Side-chain edits in a minibinder against uroporphyrin-III C-methyltransferase

The binder covers a surface of loops and neighboring helices on uroporphyrin-III C-methyltransferase from Alphaproteobacteria. Arginines and lysines are plentiful there, interspersed with aromatic and aliphatic side chains. All structures and binding outcomes described here are computed, and none has been tested by experiment.

Target sequence: MAKQFDIDIARVHDEASDTDRTRLLVDRIWPRGIPKADLGHDDWIKDIAPTTELRKWFDHDPDKWREFRNRYLQELADNTDAVDRCLAWCRAGPVTLLFAAKDRDHNQAVVLRDYLKQRLKGSKS

Starting binder, a helical protein of 75 residues: NFYDLLTEEEREIAGYYSEDFLEDILVELADSNYDYDDVYEKIYWKLMENEELTDDQIQKLAEGLVRVVKYRRSQ

Predicted complex (target, then binder):
């Protein structure tokens, strides 16, 4: 049976709908207004988030989305340790990537989900 | 001044920064049109320049400084 990895994304303020999923926070900064005890995250992988420089340049601007995505993919390709940590969680079970951005379509979690899925398909060893 | 709007714990954390550094942040953001979630994020990024503090301490001070921005915008 072909192995299919289950990775989705959710905003940190959304109600959790599935308690059996591993919840990974993929922001570099802690989300506003959420006590650490209340997020229900299993890991905070802050090093997987875009670099401070890239995040400041993007500043949630949808007009910059395609360039942001390309630059973040390049950062991920160079970020072996953080990517391996994310992949280890993904191999262990279903994962939700948590993000704080208000724009659900133009944020780092969208890019990271697609990247991890592609890495897991290409990681046939 | 703005320290009066901080809790005791927030003031203790603020002591890791010069008053001028914090005042510059507050002036810039009080004069902006950013919503308060964006204000929080921008404060947090500035506070992260100090590597001696935990993320919990930075979160606490950042929320206190958002309160100062709210107050200044209401004046």
């Amino acid at each position: 049976m072909a192995k299919q990895f289950d990775i989705d994304i959710a905003r940190v303020h959304d109600e959790a709908s599935d308690t059996d999923r591993t919840r990974l926070l993929v922001d570099r900064i802690w989300p506003r207004g959420i006590p650490k005890a209340d997020l229900g995250h299993d890991d905070w992988i802050k090093d997987i988030a875009p670099t401070t420089e890239l995040r400041k340049w993007f500043d949630h601007d949808p007009d910059k989305w395609r360039e942001f995505r390309n630059r973040y993919l390049q950062e991920l390709a160079d970020n072996t340790d953080a990517v391996d940590r994310c992949l280890a969680w993904c191999r262990a079970g279903p994962v939700t990537l948590l993000f704080a951005a208000k724009d659900r379509d133009h944020n780092q979690a969208v890019v990271l989900r697609d990247y991890l899925k592609q890495r897991l398909k290409g990681s046939k060893s | 001044n703005f320290y009066d709007l901080l809790t005791e714990e927030e003031r203790e954390i603020a002591g890791y920064y010069s008053e001028d550094f914090l005042e510059d942040i507050l002036v810039e953001l009080a004069d902006s049109n950013y919503d308060y979630d964006d204000v929080y994020e921008k404060i947090y990024w500035k506070l992260m320049e100090n590597e001696e503090l935990t993320d919990d301490q930075i979160q606490k001070l950042a929320e206190g400084l958002v309160r100062v921005v709210k107050y200044r915008r209401s004046q």

In the starting model, the binder's third helix lies across the target's loop from R28 to R32 and reaches target T52, R55, K56 and H60. Binder D35 and D37 pair with target K102, while the fourth helix meets target W30, R32, W44 and K46. Each mutant is made from the best design so far, called the baseline, and is compared with it. Edits always refer to binder residues.

The first mutant combines Y34H, Y40T, K42E and E63S, and its predicted grip on the target loosens. In the baseline, Y40 on the third helix hydrogen-bonds to the backbone of target W30 and rests against target R32. Binder K42 forms a salt bridge with target D59, binder E63 forms one with target R32, and Y34 in the binder's loop only grazes D59. The mutant has no reliable modeled placement. Threonine probably lacks the reach of tyrosine, serine gives up a charge pair, and glutamate at 42 would face a like charge, but their separate costs are unknown. The starting design remains the baseline.

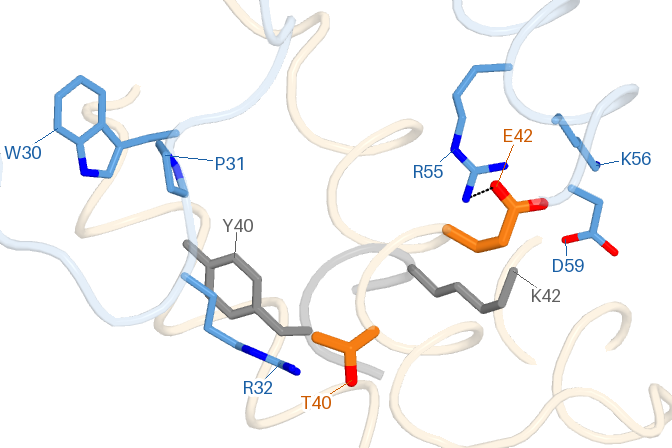
K42E and Y40T near target W30, R32 and D59, with old side chains in gray, new ones in orange and target residues in blue. Only one of the repeated predictions is pictured each time, with dashes for its possible hydrogen bonds; the text counts only contacts that most of the models share.

Introduced into the binder, D35N gives a predicted affinity that is compromised. D35 sits in the loop just before the third helix, where it forms a salt bridge with target K102. Asparagine has almost the same shape but no charge, and with it the binder no longer settles into a dependable position. This suggests that the negative charge matters, and the edit is dropped.

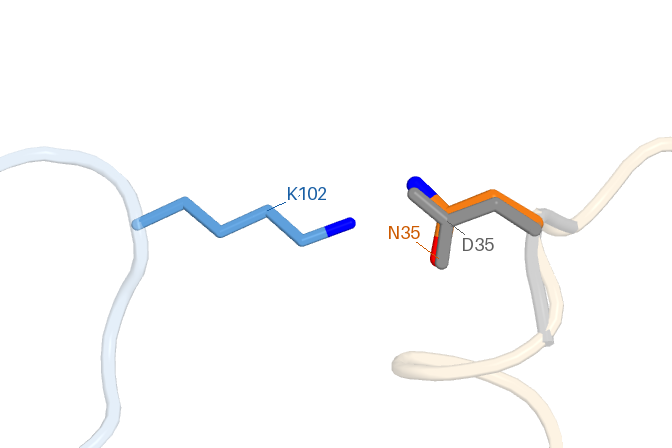
D35N beside target K102, with the mutant laid onto the baseline's pose.

The computed outcome of D35A is a less stable complex. Alanine removes the carboxylate that faces target K102 and offers no polar group in return, and the binding arrangement again becomes uncertain. The two replacements differ in size and polarity but both are neutral, which points to the lost salt bridge as the shared cause. D35 stays.

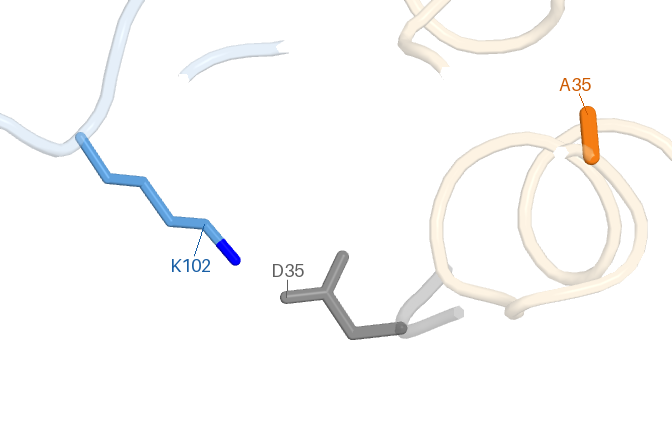
D35A beside target K102, superimposed on the baseline's pose.

Versus the baseline, D56G is predicted to bind about equally well. D56 lies on the binder's fourth helix and makes only glancing contact with target K36, while glycine makes no persistent contact at all. The aspartate appears to contribute little in this design. With no gain to carry forward, the baseline is unchanged.

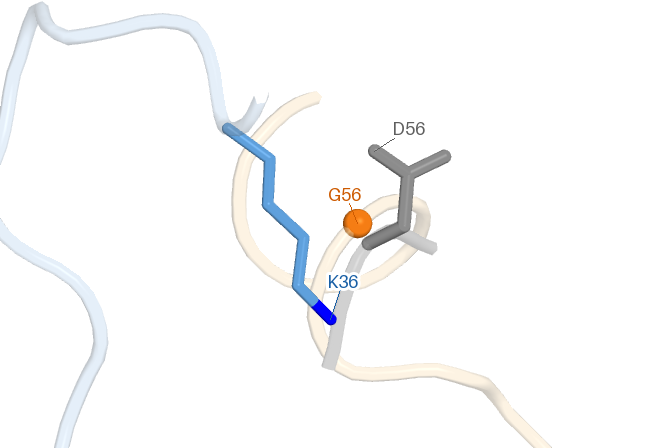
D56G and the nearby target residue K36.

If we introduce W45I, what we see in the model is tighter binding. The tryptophan on the third helix spreads over target R28, I29, T52, R55 and K56. Isoleucine keeps only the contacts with I29 and K56, and binder Y40 gains one with target P31. A side chain that touches less of the target can therefore still be preferred. One possible reason is that the bulky indole hinders the seating of the helix, whereas a smaller hydrophobic group lets its neighbors settle against the target's loop. W45I enters the baseline.

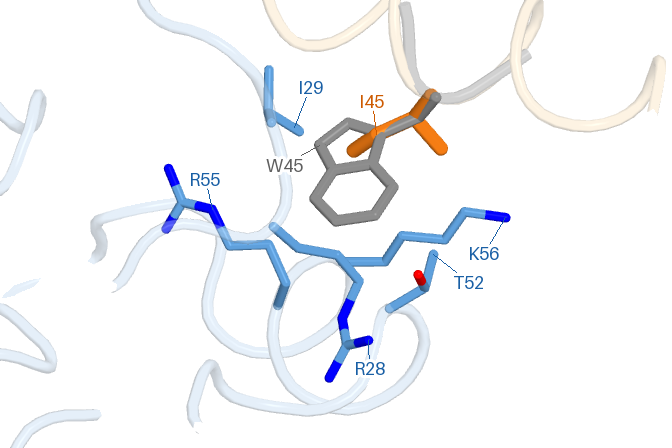
W45I among target R28, I29, T52, R55 and K56.

Y36D is evaluated for its effect on binding, and the prediction is favorable. The tyrosine, near the start of the third helix, only brushes target R32, whereas aspartate forms a salt bridge with it. The gain plausibly comes from exchanging a marginal aromatic contact for a charge pair. It also completes an acidic run at binder positions 35 to 37, opposite the positive charges of target R32 and K102. Y36D is carried forward.

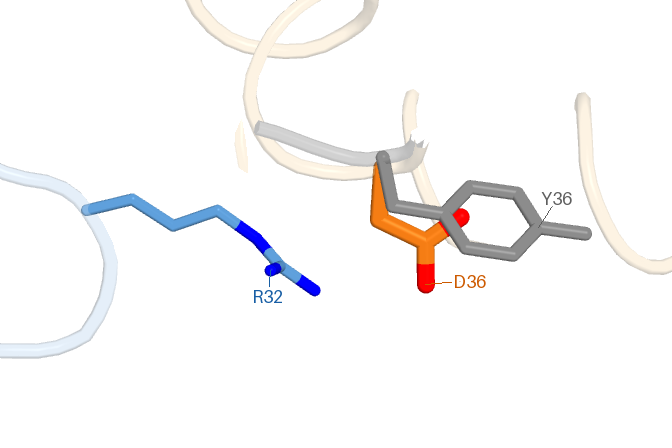
Y36D next to target R32.

The modeled grip of the Y40E mutant loosens sharply. In the baseline, Y40 lies against target P31 and R32 and hydrogen-bonds to the backbone of target W30. With glutamate, no credible docking emerges. Although an acid might seem a good partner for R32, it cannot supply the flat ring or the hydroxyl donor of tyrosine, and this position appears to need one or both. Y40 is retained.

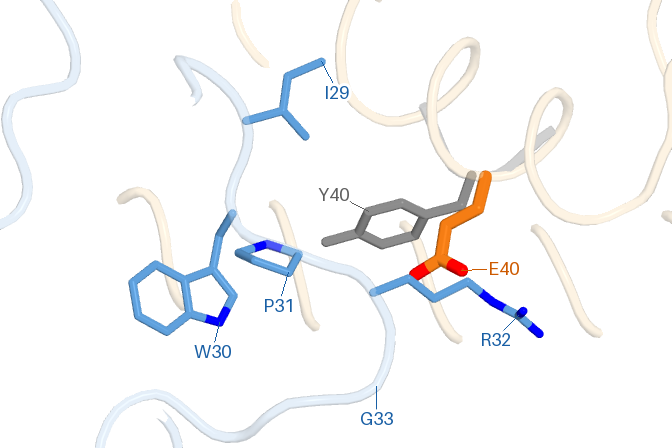
Y40E against the target loop from I29 to G33, with the mutant placed on the baseline's pose.

Introduced together, D35E, D37G, D55K and D56N give a predicted affinity that is severely compromised. Binder D35 normally pairs with target K102, and D37 bridges to both K102 and target R32. On the fourth helix, D55 leans against target W44 and pairs with target K46, while D56 skims target K36. The mutant lengthens the first acid, removes the second, reverses the charge of the third and neutralizes the last, and its position on the target is unresolved. Poorer charge matching is a likely cause, though no single edit can be blamed. None is kept.

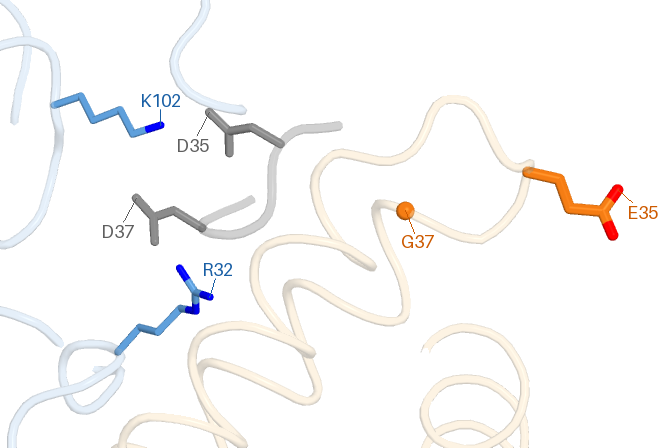
D37G and D35E near target R32 and K102, overlaid on the baseline's pose.

The outcome of Q59N is a predicted stabilization of the complex. In the baseline, Q59 on the fourth helix touches target W30 and hydrogen-bonds to the backbone of target I34. Asparagine, shorter by a methylene group, keeps the contact with W30 but loses the hydrogen bond. The contacts do not explain the improvement, although the shorter amide may simply fit more easily beside the tryptophan. Q59N joins the baseline.

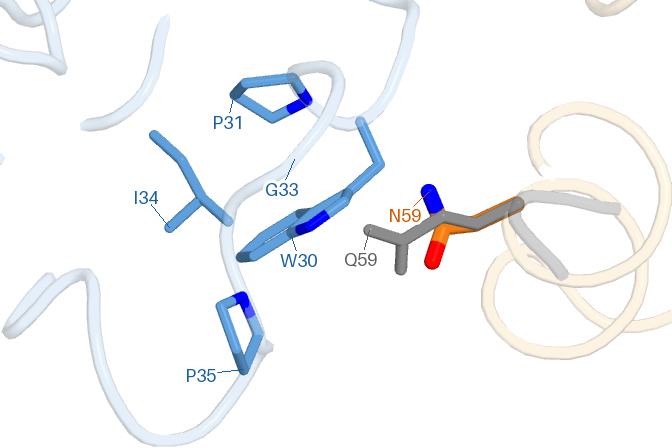
Q59N beside target W30, P31, G33, I34 and P35.

Versus this baseline, D56S is expected to bind far worse. The aspartate still has only a faint contact with target K36, yet the serine mutant cannot be placed with any certainty. That contact does not account for so large a loss, particularly as glycine is tolerated here in the starting design. The two results come from different baselines, so tolerance at this position may depend on the surrounding sequence. D56 stays.

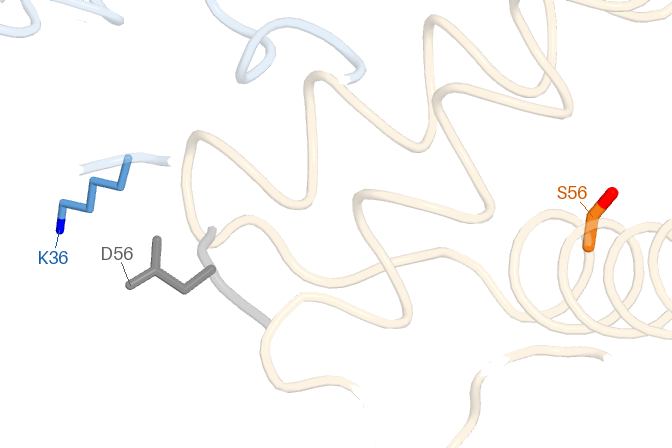
D56S near target K36, shown on the baseline's pose.

If we introduce D4N, E10Q, I45W and M48E, the prediction is much looser binding. Binder D4 and E10, in the opening loop and first helix, have no lasting contact with the target. I45 nestles against target I29, T52 and K56, and binder M48 lies along target R28. The mutant yields no trustworthy arrangement. It restores the tryptophan that is less favored than isoleucine and puts a charge in place of a nonpolar methionine. Either could contribute, but the edits are not separated, and all are discarded.

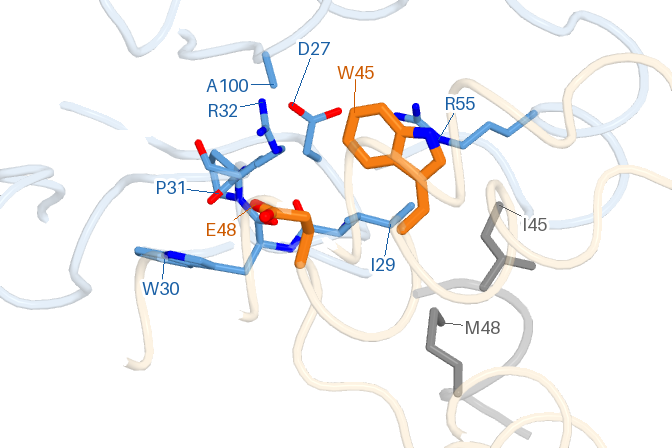
I45W and M48E with target I29, W30, R32 and R55, the mutant aligned to the baseline's pose.

The combination of E12K, A14L, D38I and I45Y is evaluated next, and the computed call is favorable. Positions 12 and 14, on the first helix, stay clear of the target before and after. At position 38, an aspartate that scarcely reaches target H60 becomes an isoleucine that sits against it. Y45 keeps the contacts of isoleucine with target I29, T52 and K56 and adds target R55, and binder Y44 gains a hydrogen bond to the backbone of target W30. Tyrosine may offer broad coverage without the full bulk of tryptophan, and isoleucine gives the histidine ring a nonpolar neighbor. The credit cannot be divided, and all four edits pass into the baseline.

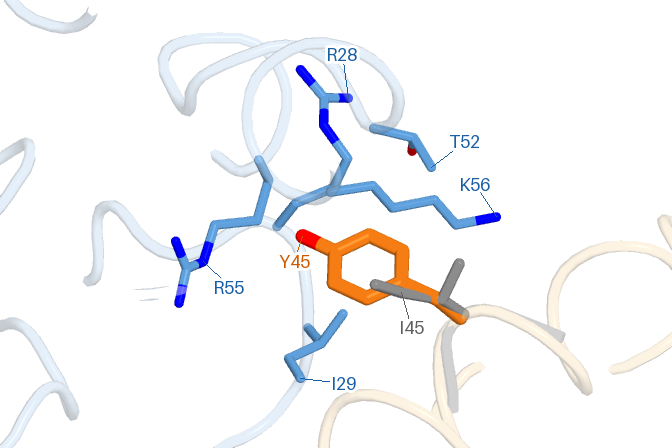
I45Y among target R28, I29, T52, R55 and K56.

The predicted grip of the N1S mutant neither tightens nor loosens appreciably. Neither asparagine nor serine at the binder's N terminus holds any contact with the target, consistent with a position that has little bearing on the interface. The baseline keeps N1.

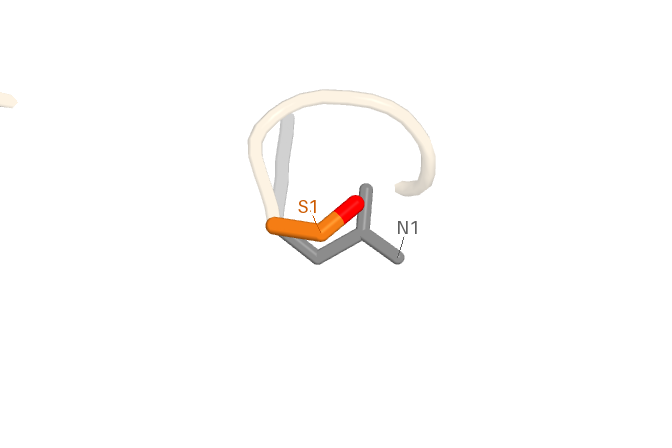
N1S, with no target residue close enough to be drawn.

Introduced into the binder, D37W gives a modeled affinity that is greatly reduced. D37, on the third helix, forms salt bridges with target R32 and K102. Tryptophan removes the charge and puts a large ring system between these basic side chains, and the mutant finds no well-defined seat. Lost charge, crowding or both could be responsible. The edit is rejected.

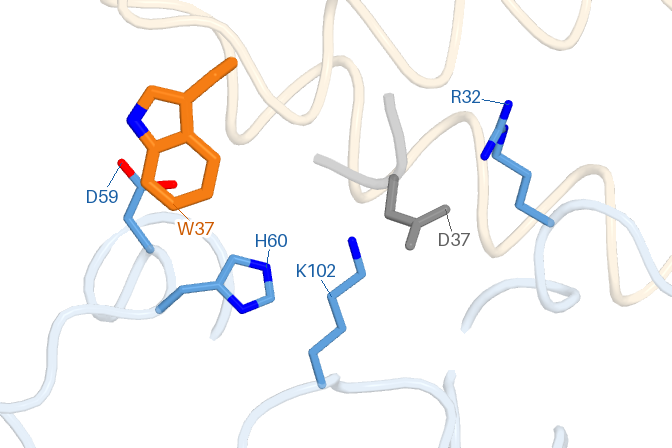
D37W near target R32, D59, H60 and K102, laid over the baseline's pose.

The predicted outcome of D37Q is a strong destabilization of the complex. Glutamine is polar and much smaller than tryptophan, but it too is unable to form the salt bridges with target R32 and K102, and the binder's placement is again doubtful. The loss of charge offers the simplest explanation for both results, although both replacements are also larger than aspartate. D37 remains.

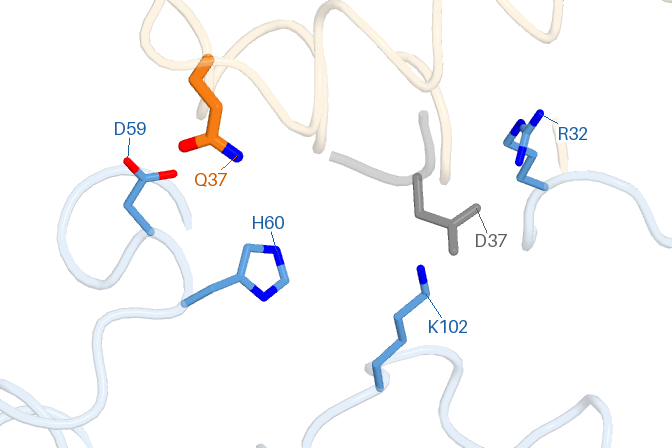
D37Q near target R32, D59, H60 and K102, superimposed on the baseline's pose.

Versus the baseline, the mutant with F21Y, D36L, I38D and M48E is predicted to bind worse. Position 21, on the second helix, stays away from the target. L36 gives up the salt bridge to target R32 and hardly reaches it, and D38 loses the close fit of isoleucine against target H60. Where methionine lies along target R28, E48 only skirts R28, K46 and T52 of the target, forming no salt bridge despite the basic residues nearby. Binder D37 gains a close contact with target K102, but binder E41 loses its snug fit against H60, and binder Y44 loses both its hydrogen bond and its nonpolar contact with target W30. The weakening appears to be spread along the third helix, and the edits are set aside.

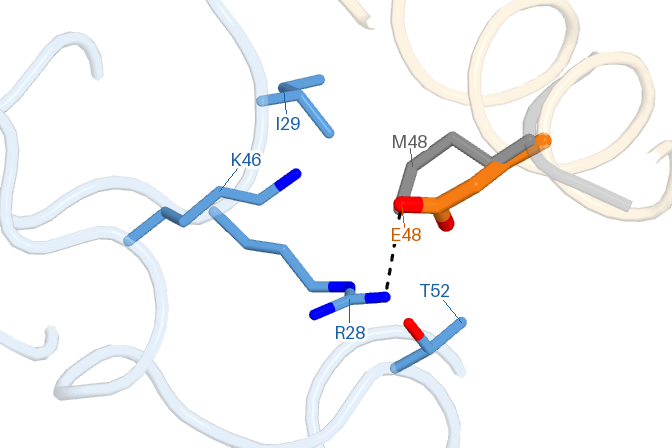
M48E among target R28, I29, K46 and T52.

If we introduce I38N, Y40V, E41W and Y44S, the model indicates far looser binding. All four lie on the third helix. In the baseline, I38 meets target H60, and Y40 and Y44 together cover target I29 to R32, each hydrogen-bonding to the backbone of W30. E41 touches target I29, pairs with target R55 and hydrogen-bonds to H60. The mutant has no convincing bound position, probably because valine and serine cannot span the loop as the tyrosines do and tryptophan cannot replace the charge of E41. Individual effects remain unknown, and the baseline stands.

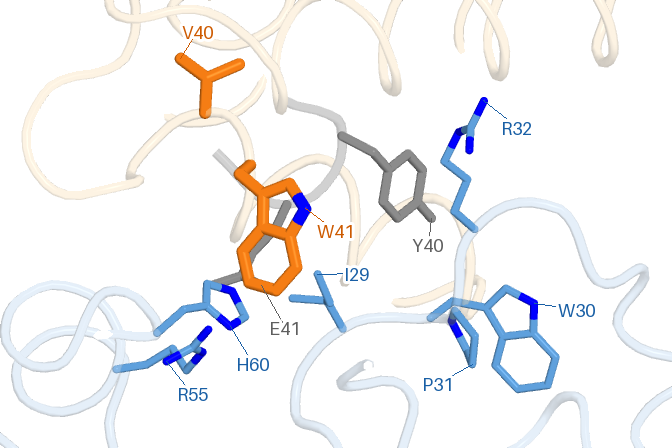
E41W and Y40V near target I29, W30, R32, R55 and H60, with the mutant set on the baseline's pose.

The best design overall carries E12K, A14L, Y36D, D38I, W45Y and Q59N relative to the start. It is predicted to bind far better than the starting binder, and its interface is modeled with confidence.

Final binder: NFYDLLTEEERKILGYYSEDFLEDILVELADSNYDDDIVYEKIYYKLMENEELTDDQINKLAEGLVRVVKYRRSQ

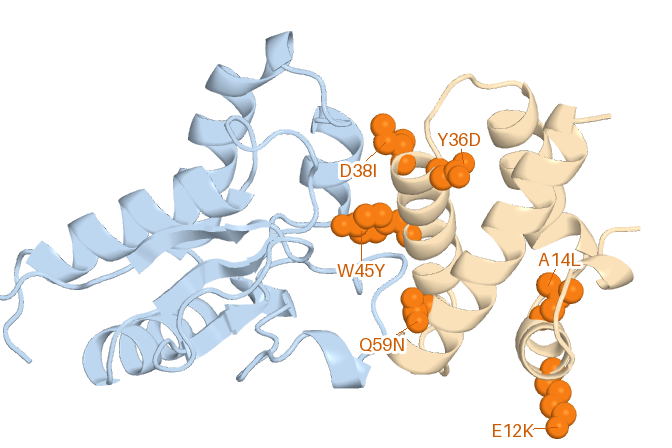
The whole final complex, with the target in pale blue, the binder in pale orange and side chains that differ from the start as orange spheres.

The predictions favor a binder that presents acids to the target's basic residues and aromatic rings to its loop around W30. Single edits support aspartates at binder positions 35, 36 and 37, facing target K102 and R32, and tyrosine at 40, where it covers the loop and hydrogen-bonds to its backbone. Position 45 suits isoleucine better than tryptophan, and tyrosine serves there in the best design, alongside isoleucine at 38 against target H60. Asparagine is preferred to glutamine at 59. Binder E41, K42, Y44, M48, D55 and E63 also contact the target, but the evidence for keeping them comes only from combined edits.

The changes to avoid are neutral residues at 35 or 37, glutamate at 40 and serine at 56, where aspartate pairs with target K36 in the final model. Negative charge is favored at particular sites, and a nearby arginine alone does not justify adding it.